# Fitting a helical minibinder to a zinc transporter's binding protein

A histidine on a helix, with glutamates and an aspartate for neighbours, marks our site on the zinc ABC transporter substrate-binding protein from Bacteroidota.

Target sequence: MKLLINQSKPWAIVLGLLVLISACGGEKTSEELQEAFQLHEEALKIRQQAEEKVGELVAITDSVFIQTHQADLEALQESLHEWDEQLVEVPGFEEEHDHNHEGHDHHDHNAAPELSPKEHLDIQQHLLAEIKTIAERARQIQP

Starting binder, 63 residues: PPDEELIRDLASLRRLYFRRFRRYRRRLRRAGASSEEIRRALARRFRWFERLVAHVIERRLAA

The two are predicted to dock like this:
Amino acid sequence: MKLLINQSKPWAIVLGLLVLISACGGEKTSEELQEAFQLHEEALKIRQQAEEKVGELVAITDSVFIQTHQADLEALQESLHEWDEQLVEVPGFEEEHDHNHEGHDHHDHNAAPELSPKEHLDIQQHLLAEIKTIAERARQIQP
Amino acid sequence: PPDEELIRDLASLRRLYFRRFRRYRRRLRRAGASSEEIRRALARRFRWFERLVAHVIERRLAA
């Protein structure tokens, strides 16, 4: 009972905190797009590392290595290409880098503004998980 | 309700990716790909889309 009776100032503090949390609601939506962009950037870094690893493996000239791994390396290269084709830009964090995208398939990578922030987060989570899998497969191939 | 949001979001994803599939088909036709090559290429893209949908459903219904 004492806590309920003495609620004038502590209750106002709690209400003030709830108002602040509510006022930050738009910030939570921005946080979903910011998280999506962070995942997008992480996925692109892993993609670059996977490409470098596959390039190193493809440069190996040992005939036993080539005979053992050629099919896996070709499948990895195809997986990286297909992964690139599924990229979606995050609205508000796009870079103007389509100057060299004169191929028609690069226009399919543009941001999808009709998608909600939650949908963008879902897409970027999936892209990150898939590139991590591709990178892991590349690491498992040992010279 | 959460089910209505999920249904709306899946519809948006479907519209986006089917638009991408149609553009990809046109690109392949212009490049001279055979009908069989086009069918296989689109099947790979559709399987990727199916995995994305499964991911979305799992994440949204588990939350």

That histidine is the target's His126, and the binder approaches the site with two helices. Below, residues numbered up to 63 are the binder's and higher numbers are the target's. Every structure and binding effect here comes from calculation rather than experiment. Each mutant is built on, and compared with, the best design so far, which we call the template.

## Lysine in place of Arg19, tyrosine in place of His55

Arg19, on the first helix, forms a salt bridge with target Glu114. His55, on the second, touches His126 and hydrogen-bonds to Gln125 and the Asp122 backbone. Should lysine at 19 and tyrosine at 55 go into affinity maturation?

Prediction: No; they seem to undermine binding severely.

Lys19 hardly reaches Glu114, and Tyr55 rests against Gln125, His126 and Ala129 without histidine's hydrogen bonds. Either loss of polar contact could be responsible.

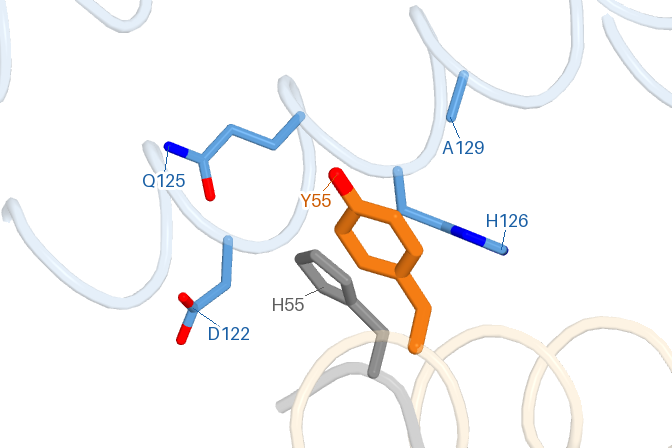
Tyrosine (orange) in place of His55 (gray), with target Asp122, Gln125, His126 and Ala129 in blue. The close-ups each come from a single predicted structure, whose polar contacts are dashed; the discussion ignores those that don't recur across predictions.

## Asparagine in place of Leu13

Leu13, on the first helix, nestles against target Leu115 and Ile123. Suppose we swap in asparagine. Is that an upgrade?

Prediction: No, a steep downgrade in expected binding.

No reliable bound arrangement emerges. A polar amide is probably a poor partner for these two hydrocarbon side chains.

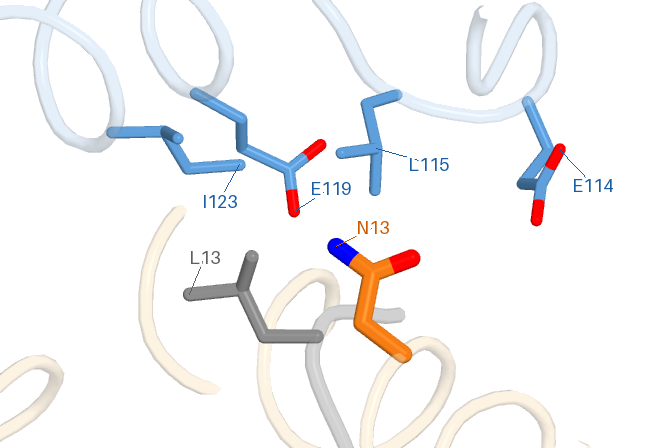
Asparagine in place of Leu13, overlaid on the template's pose near target Leu115 and Ile123.

## Leucine in place of His55

His55 hydrogen-bonds to target Asp122 and Gln125. What is your best estimate: does leucine here strengthen, weaken or preserve binding?

Prediction: It weakens binding greatly, by this estimate.

The binder cannot be placed with confidence. Leucine's side chain makes no hydrogen bonds, which suggests that this position needs polar contact as well as packing.

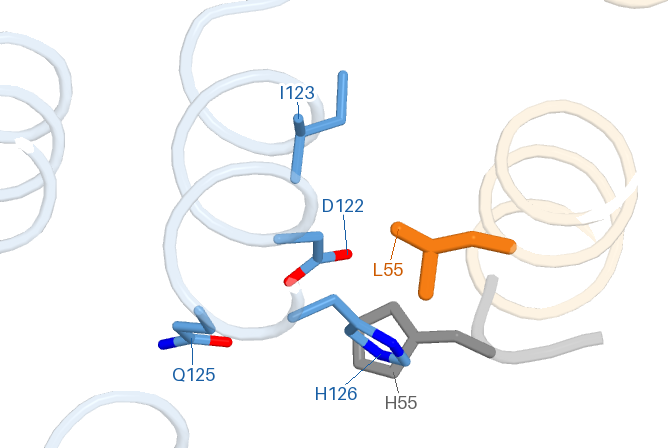
Leucine in place of His55, with target Asp122, Ile123, Gln125 and His126.

## Tyrosine in place of Trp48, glycine in place of Leu52

On the second helix, Trp48 lies against target Gln86, His126 and Leu127 and hydrogen-bonds to Glu130, while Leu52 touches Ile123 and His126. With tyrosine at 48 and glycine at 52, how would the binder fare?

Prediction: Likely far worse than the template.

The new contacts are uncertain. Both edits remove packing surface, and glycine can also loosen a helix, so either may be at fault.

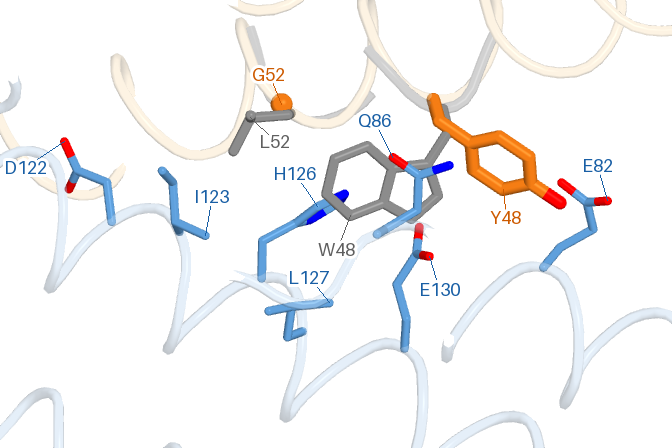
Tyrosine and glycine in place of Trp48 and Leu52, overlaid on the template's pose near target Gln86, Ile123, His126 and Glu130.

## Glutamine in place of Arg20, histidine in place of Val56

Arg20 reaches from the first helix to hydrogen-bond with the target backbone at Leu87 and Asp108. Val56, on the second, touches Asp122. Should glutamine at 20 and histidine at 56 go forward?

Prediction: No; modelled binding suffers badly.

No dependable complex appears. Glutamine may be too short for arginine's backbone contacts, or histidine too bulky for valine's space.

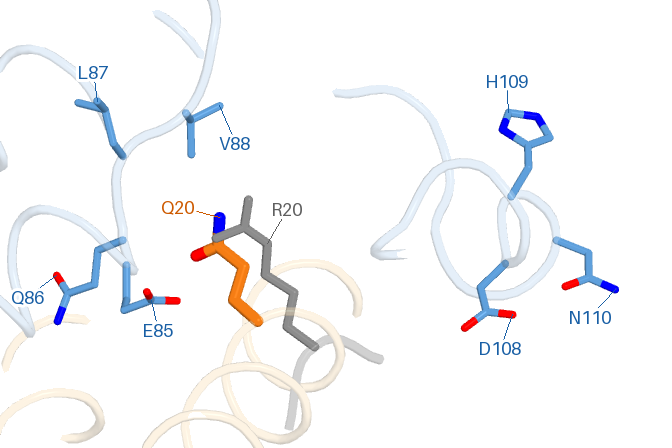
Glutamine in place of Arg20, with target Glu85, Gln86, Leu87 and Asp108.

## Asparagine in place of Glu5, proline in place of Leu52

Glu5, early in the first helix, pairs with target Lys118, and Leu52 meets Ile123 and His126. Suppose they become asparagine and proline, respectively. Is that an upgrade?

Prediction: No, a major downgrade in computed binding.

The binder's position is unresolved. Proline tends to break helices and asparagine cannot keep a salt bridge, but we cannot separate the two effects.

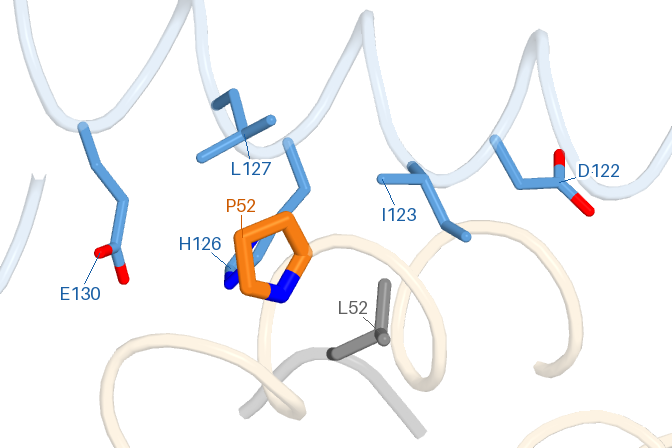
Proline in place of Leu52, overlaid on the template's pose near target Ile123 and His126.

## Histidine in place of Leu16, alanine in place of Arg60

Leu16, on the first helix, touches target Ala112 and Leu115. Arg60, on the second, pairs with Asp122 but also lies against the positive Lys118. Do histidine at 16 and alanine at 60 strengthen, weaken or preserve binding?

Prediction: They strengthen it, by this estimate, and both enter the template.

His16 settles against Val88 and Pro113, while Ala60 only grazes Lys118. Binder Asp9 and Ser12 gain hydrogen bonds to the target backbone, although the salt bridges of Glu5 and Arg19 disappear. A better fit to the target's loops, less charge repulsion, or both could explain the gain.

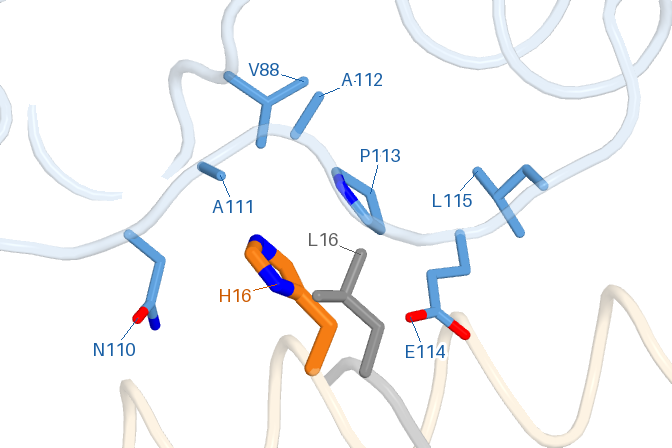
Histidine in place of Leu16, with target Val88, Ala112, Pro113 and Leu115.

## Tryptophan in place of Asp9, glutamate in place of Arg59

Asp9, on the first helix, hydrogen-bonds to target Ser116 and touches Leu115 and Glu119. Arg59, on the second, pairs with Asp122 and hydrogen-bonds to Gln125. Were the binder to carry tryptophan at 9 and glutamate at 59, how would it fare?

Prediction: Likely much worse than the template.

With no trustworthy pose, we can only infer why. Tryptophan may crowd the loop at Ser116, and glutamate may be repelled by Asp122.

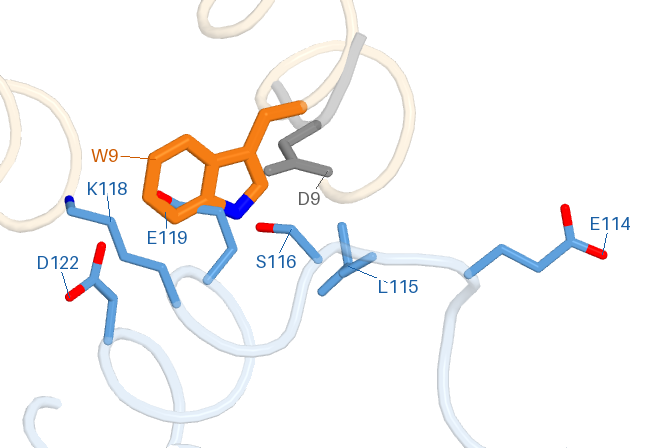
Tryptophan in place of Asp9, overlaid on the template's pose near target Leu115, Ser116 and Glu119.

## Methionine in place of His16, asparagine in place of Arg44

His16 touches target Val88 and Pro113. Arg44, on the second helix, forms salt bridges with Glu78 and Glu82. Do methionine at 16 and asparagine at 44 belong in affinity maturation?

Prediction: No; they appear to cost a great deal of binding.

Met16 keeps both partners, but Asn44 scarcely reaches the glutamates, and the second helix loses hydrogen bonds to Gln125 and His126. The missing positive charge is a plausible cause, though methionine may contribute.

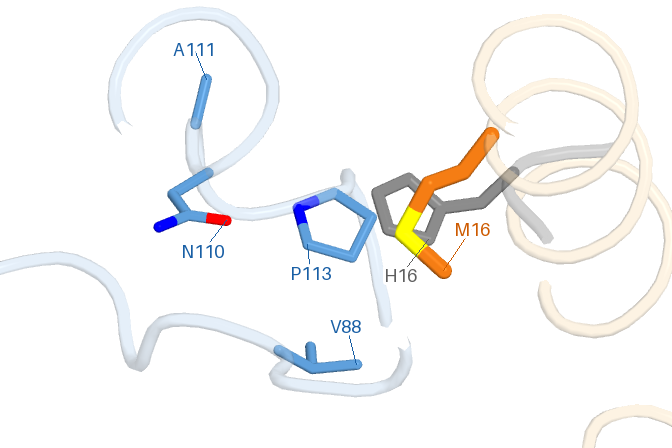
Methionine in place of His16, with target Val88 and Pro113.

## Tryptophan in place of Leu52

Leu52 sits against target Ile123 and His126, and its backbone hydrogen-bonds to that histidine. Suppose someone swaps in tryptophan. Is that a step up?

Prediction: No, a long step down for expected binding.

No convincing complex forms. The double ring probably needs more room than this spot against the target helix allows.

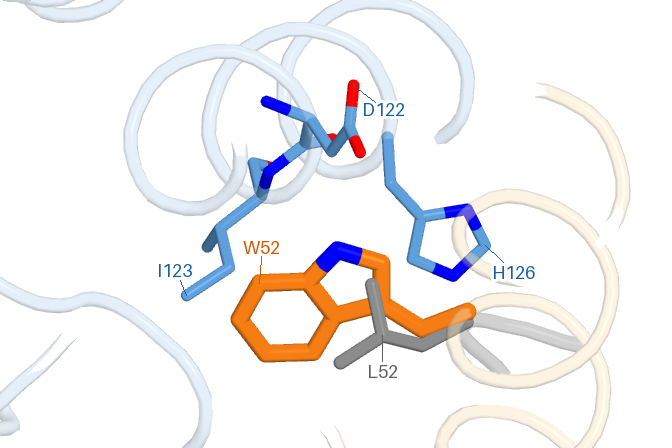
Tryptophan in place of Leu52, overlaid on the template's pose near target Asp122, Ile123 and His126.

## Phenylalanine in place of Leu13, lysine in place of Arg44

Leu13 contacts target Leu115 and Ile123, and Arg44 pairs with Glu78 and Glu82. Would you expect phenylalanine at 13 and lysine at 44 to strengthen, weaken or preserve binding?

Prediction: They weaken it sharply, by this estimate.

Phe13 adds contact with Pro113, and Lys44 holds only Glu78. The binder shifts, Asp9 loses its hydrogen bonds to Ser116, and His16 leaves Val88. The larger ring may force that movement, but this mutant does not isolate it.

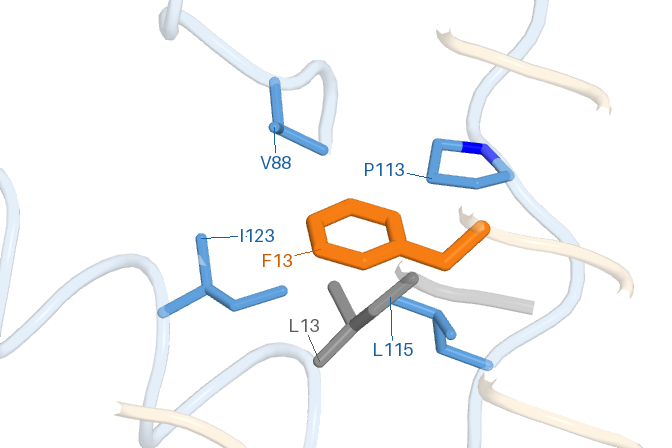
Phenylalanine in place of Leu13, with target Val88, Pro113, Leu115 and Ile123.

## Phenylalanine in place of Arg23

Arg23, on the first helix, merely brushes target His109. How would a binder with phenylalanine here compare with the template?

Prediction: Likely far worse.

Phe23 finds His107, but Asp9 no longer hydrogen-bonds to Ser116 and His16 parts from Val88. The local contacts do not explain so large a drop. Perhaps arginine's charge helps at a distance on this acidic surface.

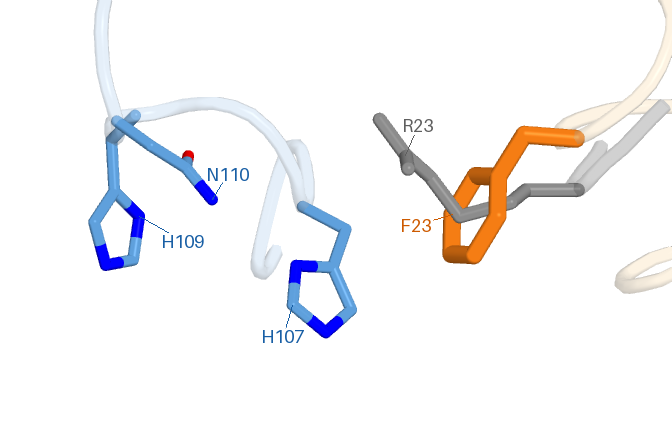
Phenylalanine in place of Arg23, with target His107, His109 and Asn110.

## Aspartate in place of Ser12

Ser12, on the first helix, hydrogen-bonds to the backbone of target Glu114. Should aspartate at this position go forward?

Prediction: No; it seems to undermine binding heavily.

Asp12 presses against the negative Glu119. Binder Glu5 and Asp9 gain salt bridges to Lys118, but Asp9 gives up Leu115 and Ser116. Repulsion and lost loop contacts probably outweigh the new pairings.

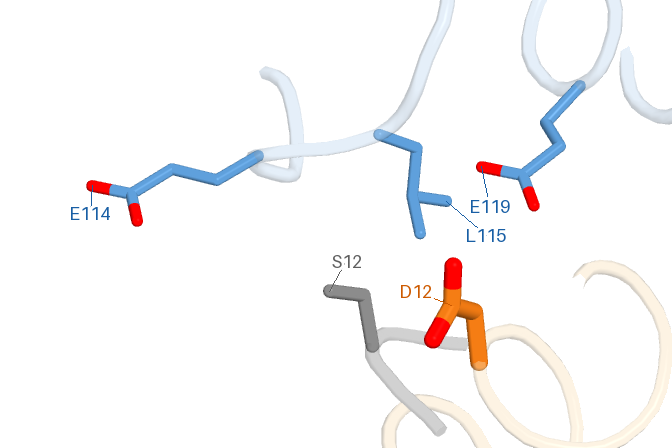
Aspartate in place of Ser12, with target Glu114, Leu115 and Glu119.

## Aspartate in place of His55

In the template, His55 touches target Asp122 and Gln125 and hydrogen-bonds to both. Suppose aspartate takes over. Is that an upgrade?

Prediction: Yes, an upgrade in modelled binding, and Asp55 joins the template.

Asp55 hydrogen-bonds to His126. On the first helix, Ser12 and Leu13 gain contacts with Glu119, while Asp9 leaves Leu115 and Ser116 and approaches the like-charged Asp122. A short hydrogen-bond acceptor plausibly suits the target histidine, offering something leucine cannot.

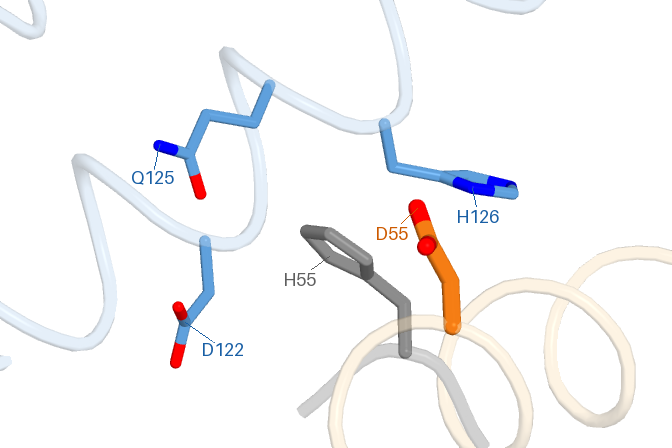
Aspartate in place of His55, with target Asp122, Gln125 and His126.

## Lysine in place of Arg44

Arg44 now pairs with target Glu78 alone. Does lysine here strengthen, weaken or preserve binding?

Prediction: It roughly preserves binding, by this estimate, and the template keeps arginine.

Lys44 makes the same salt bridge, so either long, positive side chain appears to serve.

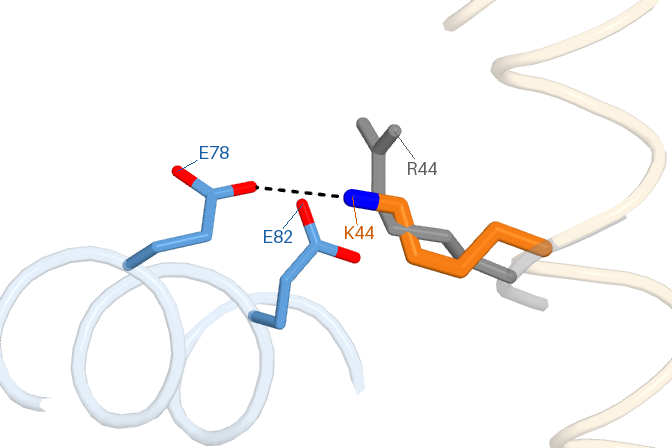
Lysine in place of Arg44, with target Glu78 and Glu82.

## Isoleucine in place of Leu13, lysine in place of Arg44

Leu13 now rests on target Glu119 and Ile123, and Arg44 pairs with Glu78. Were the binder to carry isoleucine at 13 and lysine at 44, how would it fare?

Prediction: Likely better than the template, which takes on both edits.

Both positions keep their partners, and binder His16 regains Val88. Because lysine alone makes little difference, isoleucine probably supplies the gain. Its branching may seat the helix better, without asparagine's polarity or phenylalanine's bulk.

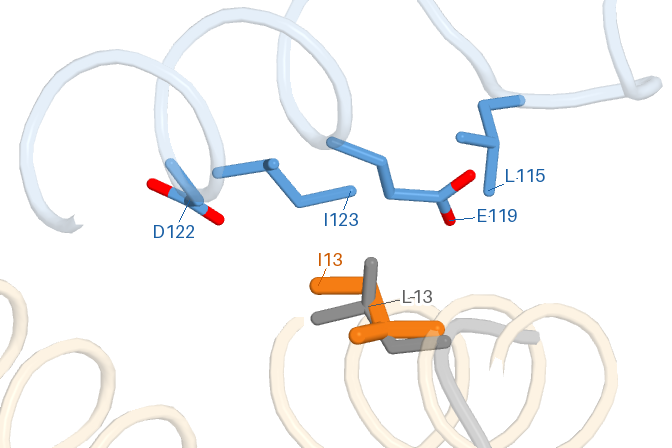
Isoleucine in place of Leu13, with target Leu115, Glu119, Asp122 and Ile123.

## Glutamine in place of Lys44, phenylalanine in place of Asp55

Lys44 pairs with target Glu78, and Asp55 hydrogen-bonds to His126. Should glutamine at 44 and phenylalanine at 55 go into affinity maturation?

Prediction: No; computed binding falls steeply.

Gln44 hydrogen-bonds to Glu82, which loses its salt bridge with binder Arg45. Phe55 lies against Gln125 and His126 without a hydrogen bond. Each edit removes a charged contact, and gains elsewhere apparently fail to compensate.

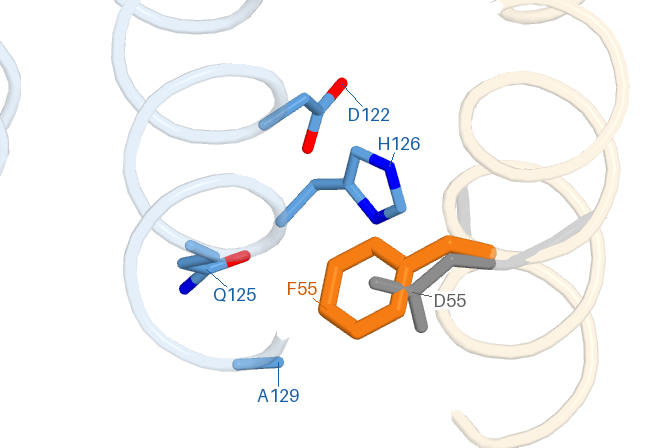
Phenylalanine in place of Asp55, with target Asp122, Gln125, His126 and Ala129.

## Tryptophan in place of Tyr17, phenylalanine in place of Leu52

Tyr17, on the first helix, touches target Gln86 and Ile123 and hydrogen-bonds to the Gln86 backbone. Leu52 leans on His126. Suppose we put tryptophan at 17 and phenylalanine at 52. Is that an upgrade?

Prediction: No, a large downgrade in expected binding.

Trp17 meets Val88 instead, and Phe52 spreads over Asp122, Ile123 and His126. The binder moves, separating Ile13 from Ile123 and His16 from Val88. Extra bulk at either position may be the cause.

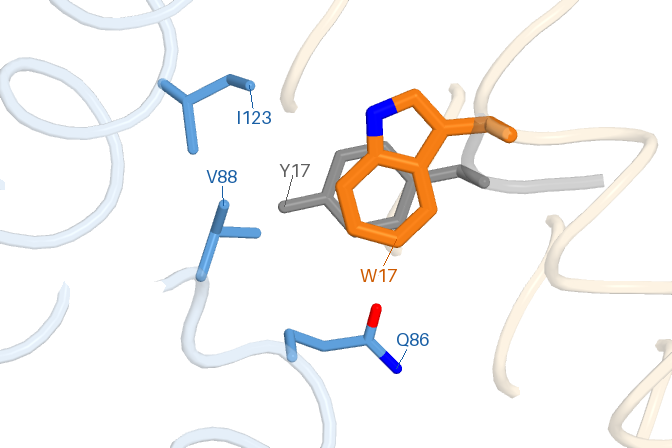
Tryptophan in place of Tyr17, with target Gln86, Val88 and Ile123.

## What does this target want from a binder?

The best design carries isoleucine in place of Leu13, histidine in place of Leu16, lysine in place of Arg44, aspartate in place of His55 and alanine in place of Arg60. Its predicted binding is far better than the starting design's, and its interface is modelled with confidence.

Final sequence: PPDEELIRDLASIRRHYFRRFRRYRRRLRRAGASSEEIRRALAKRFRWFERLVADVIERALAA

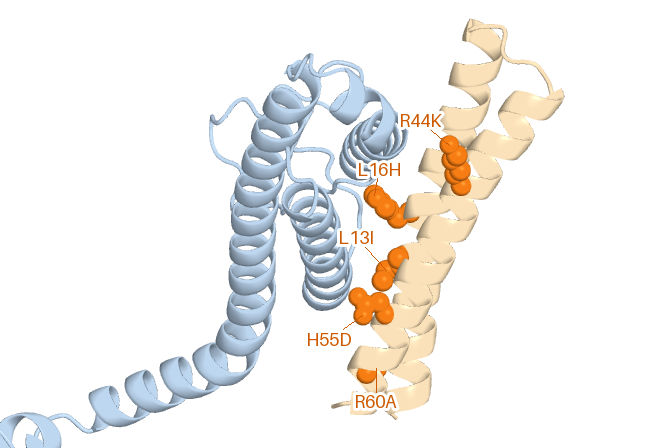
The final complex, with the target pale blue, the binder pale orange and the side chains that differ from the start as orange spheres.

On the first helix, the predictions favor a medium-sized aliphatic side chain at 13, preferably isoleucine, against target Ile123, and serine over aspartate at 12, beside Glu119. His16 covers Val88 and Leu115, while Tyr17 and Arg20 hydrogen-bond to the target backbone from Glu85 to Leu87.

On the second helix, they favor surrounding target His126 with Trp48, Leu52 and a compact hydrogen-bonding residue at 55, where aspartate does best among those tried. Positive side chains at 27, 44, 45 and 51 meet the target's Glu78, Glu82, Glu85 and Glu130. Alanine at 60 avoids a like charge near Lys118, though its benefit is seen only together with His16.

The predictions argue against asparagine at 13, phenylalanine at 23, tryptophan at 52 and leucine at 55. Paired edits also cast doubt, less directly, on large aromatic rings at 9, 13 and 55, tryptophan at 17, neutral residues at 44, and glycine, proline or phenylalanine at 52. Overall, they favor close-fitting side chains that keep their polar partners over added bulk.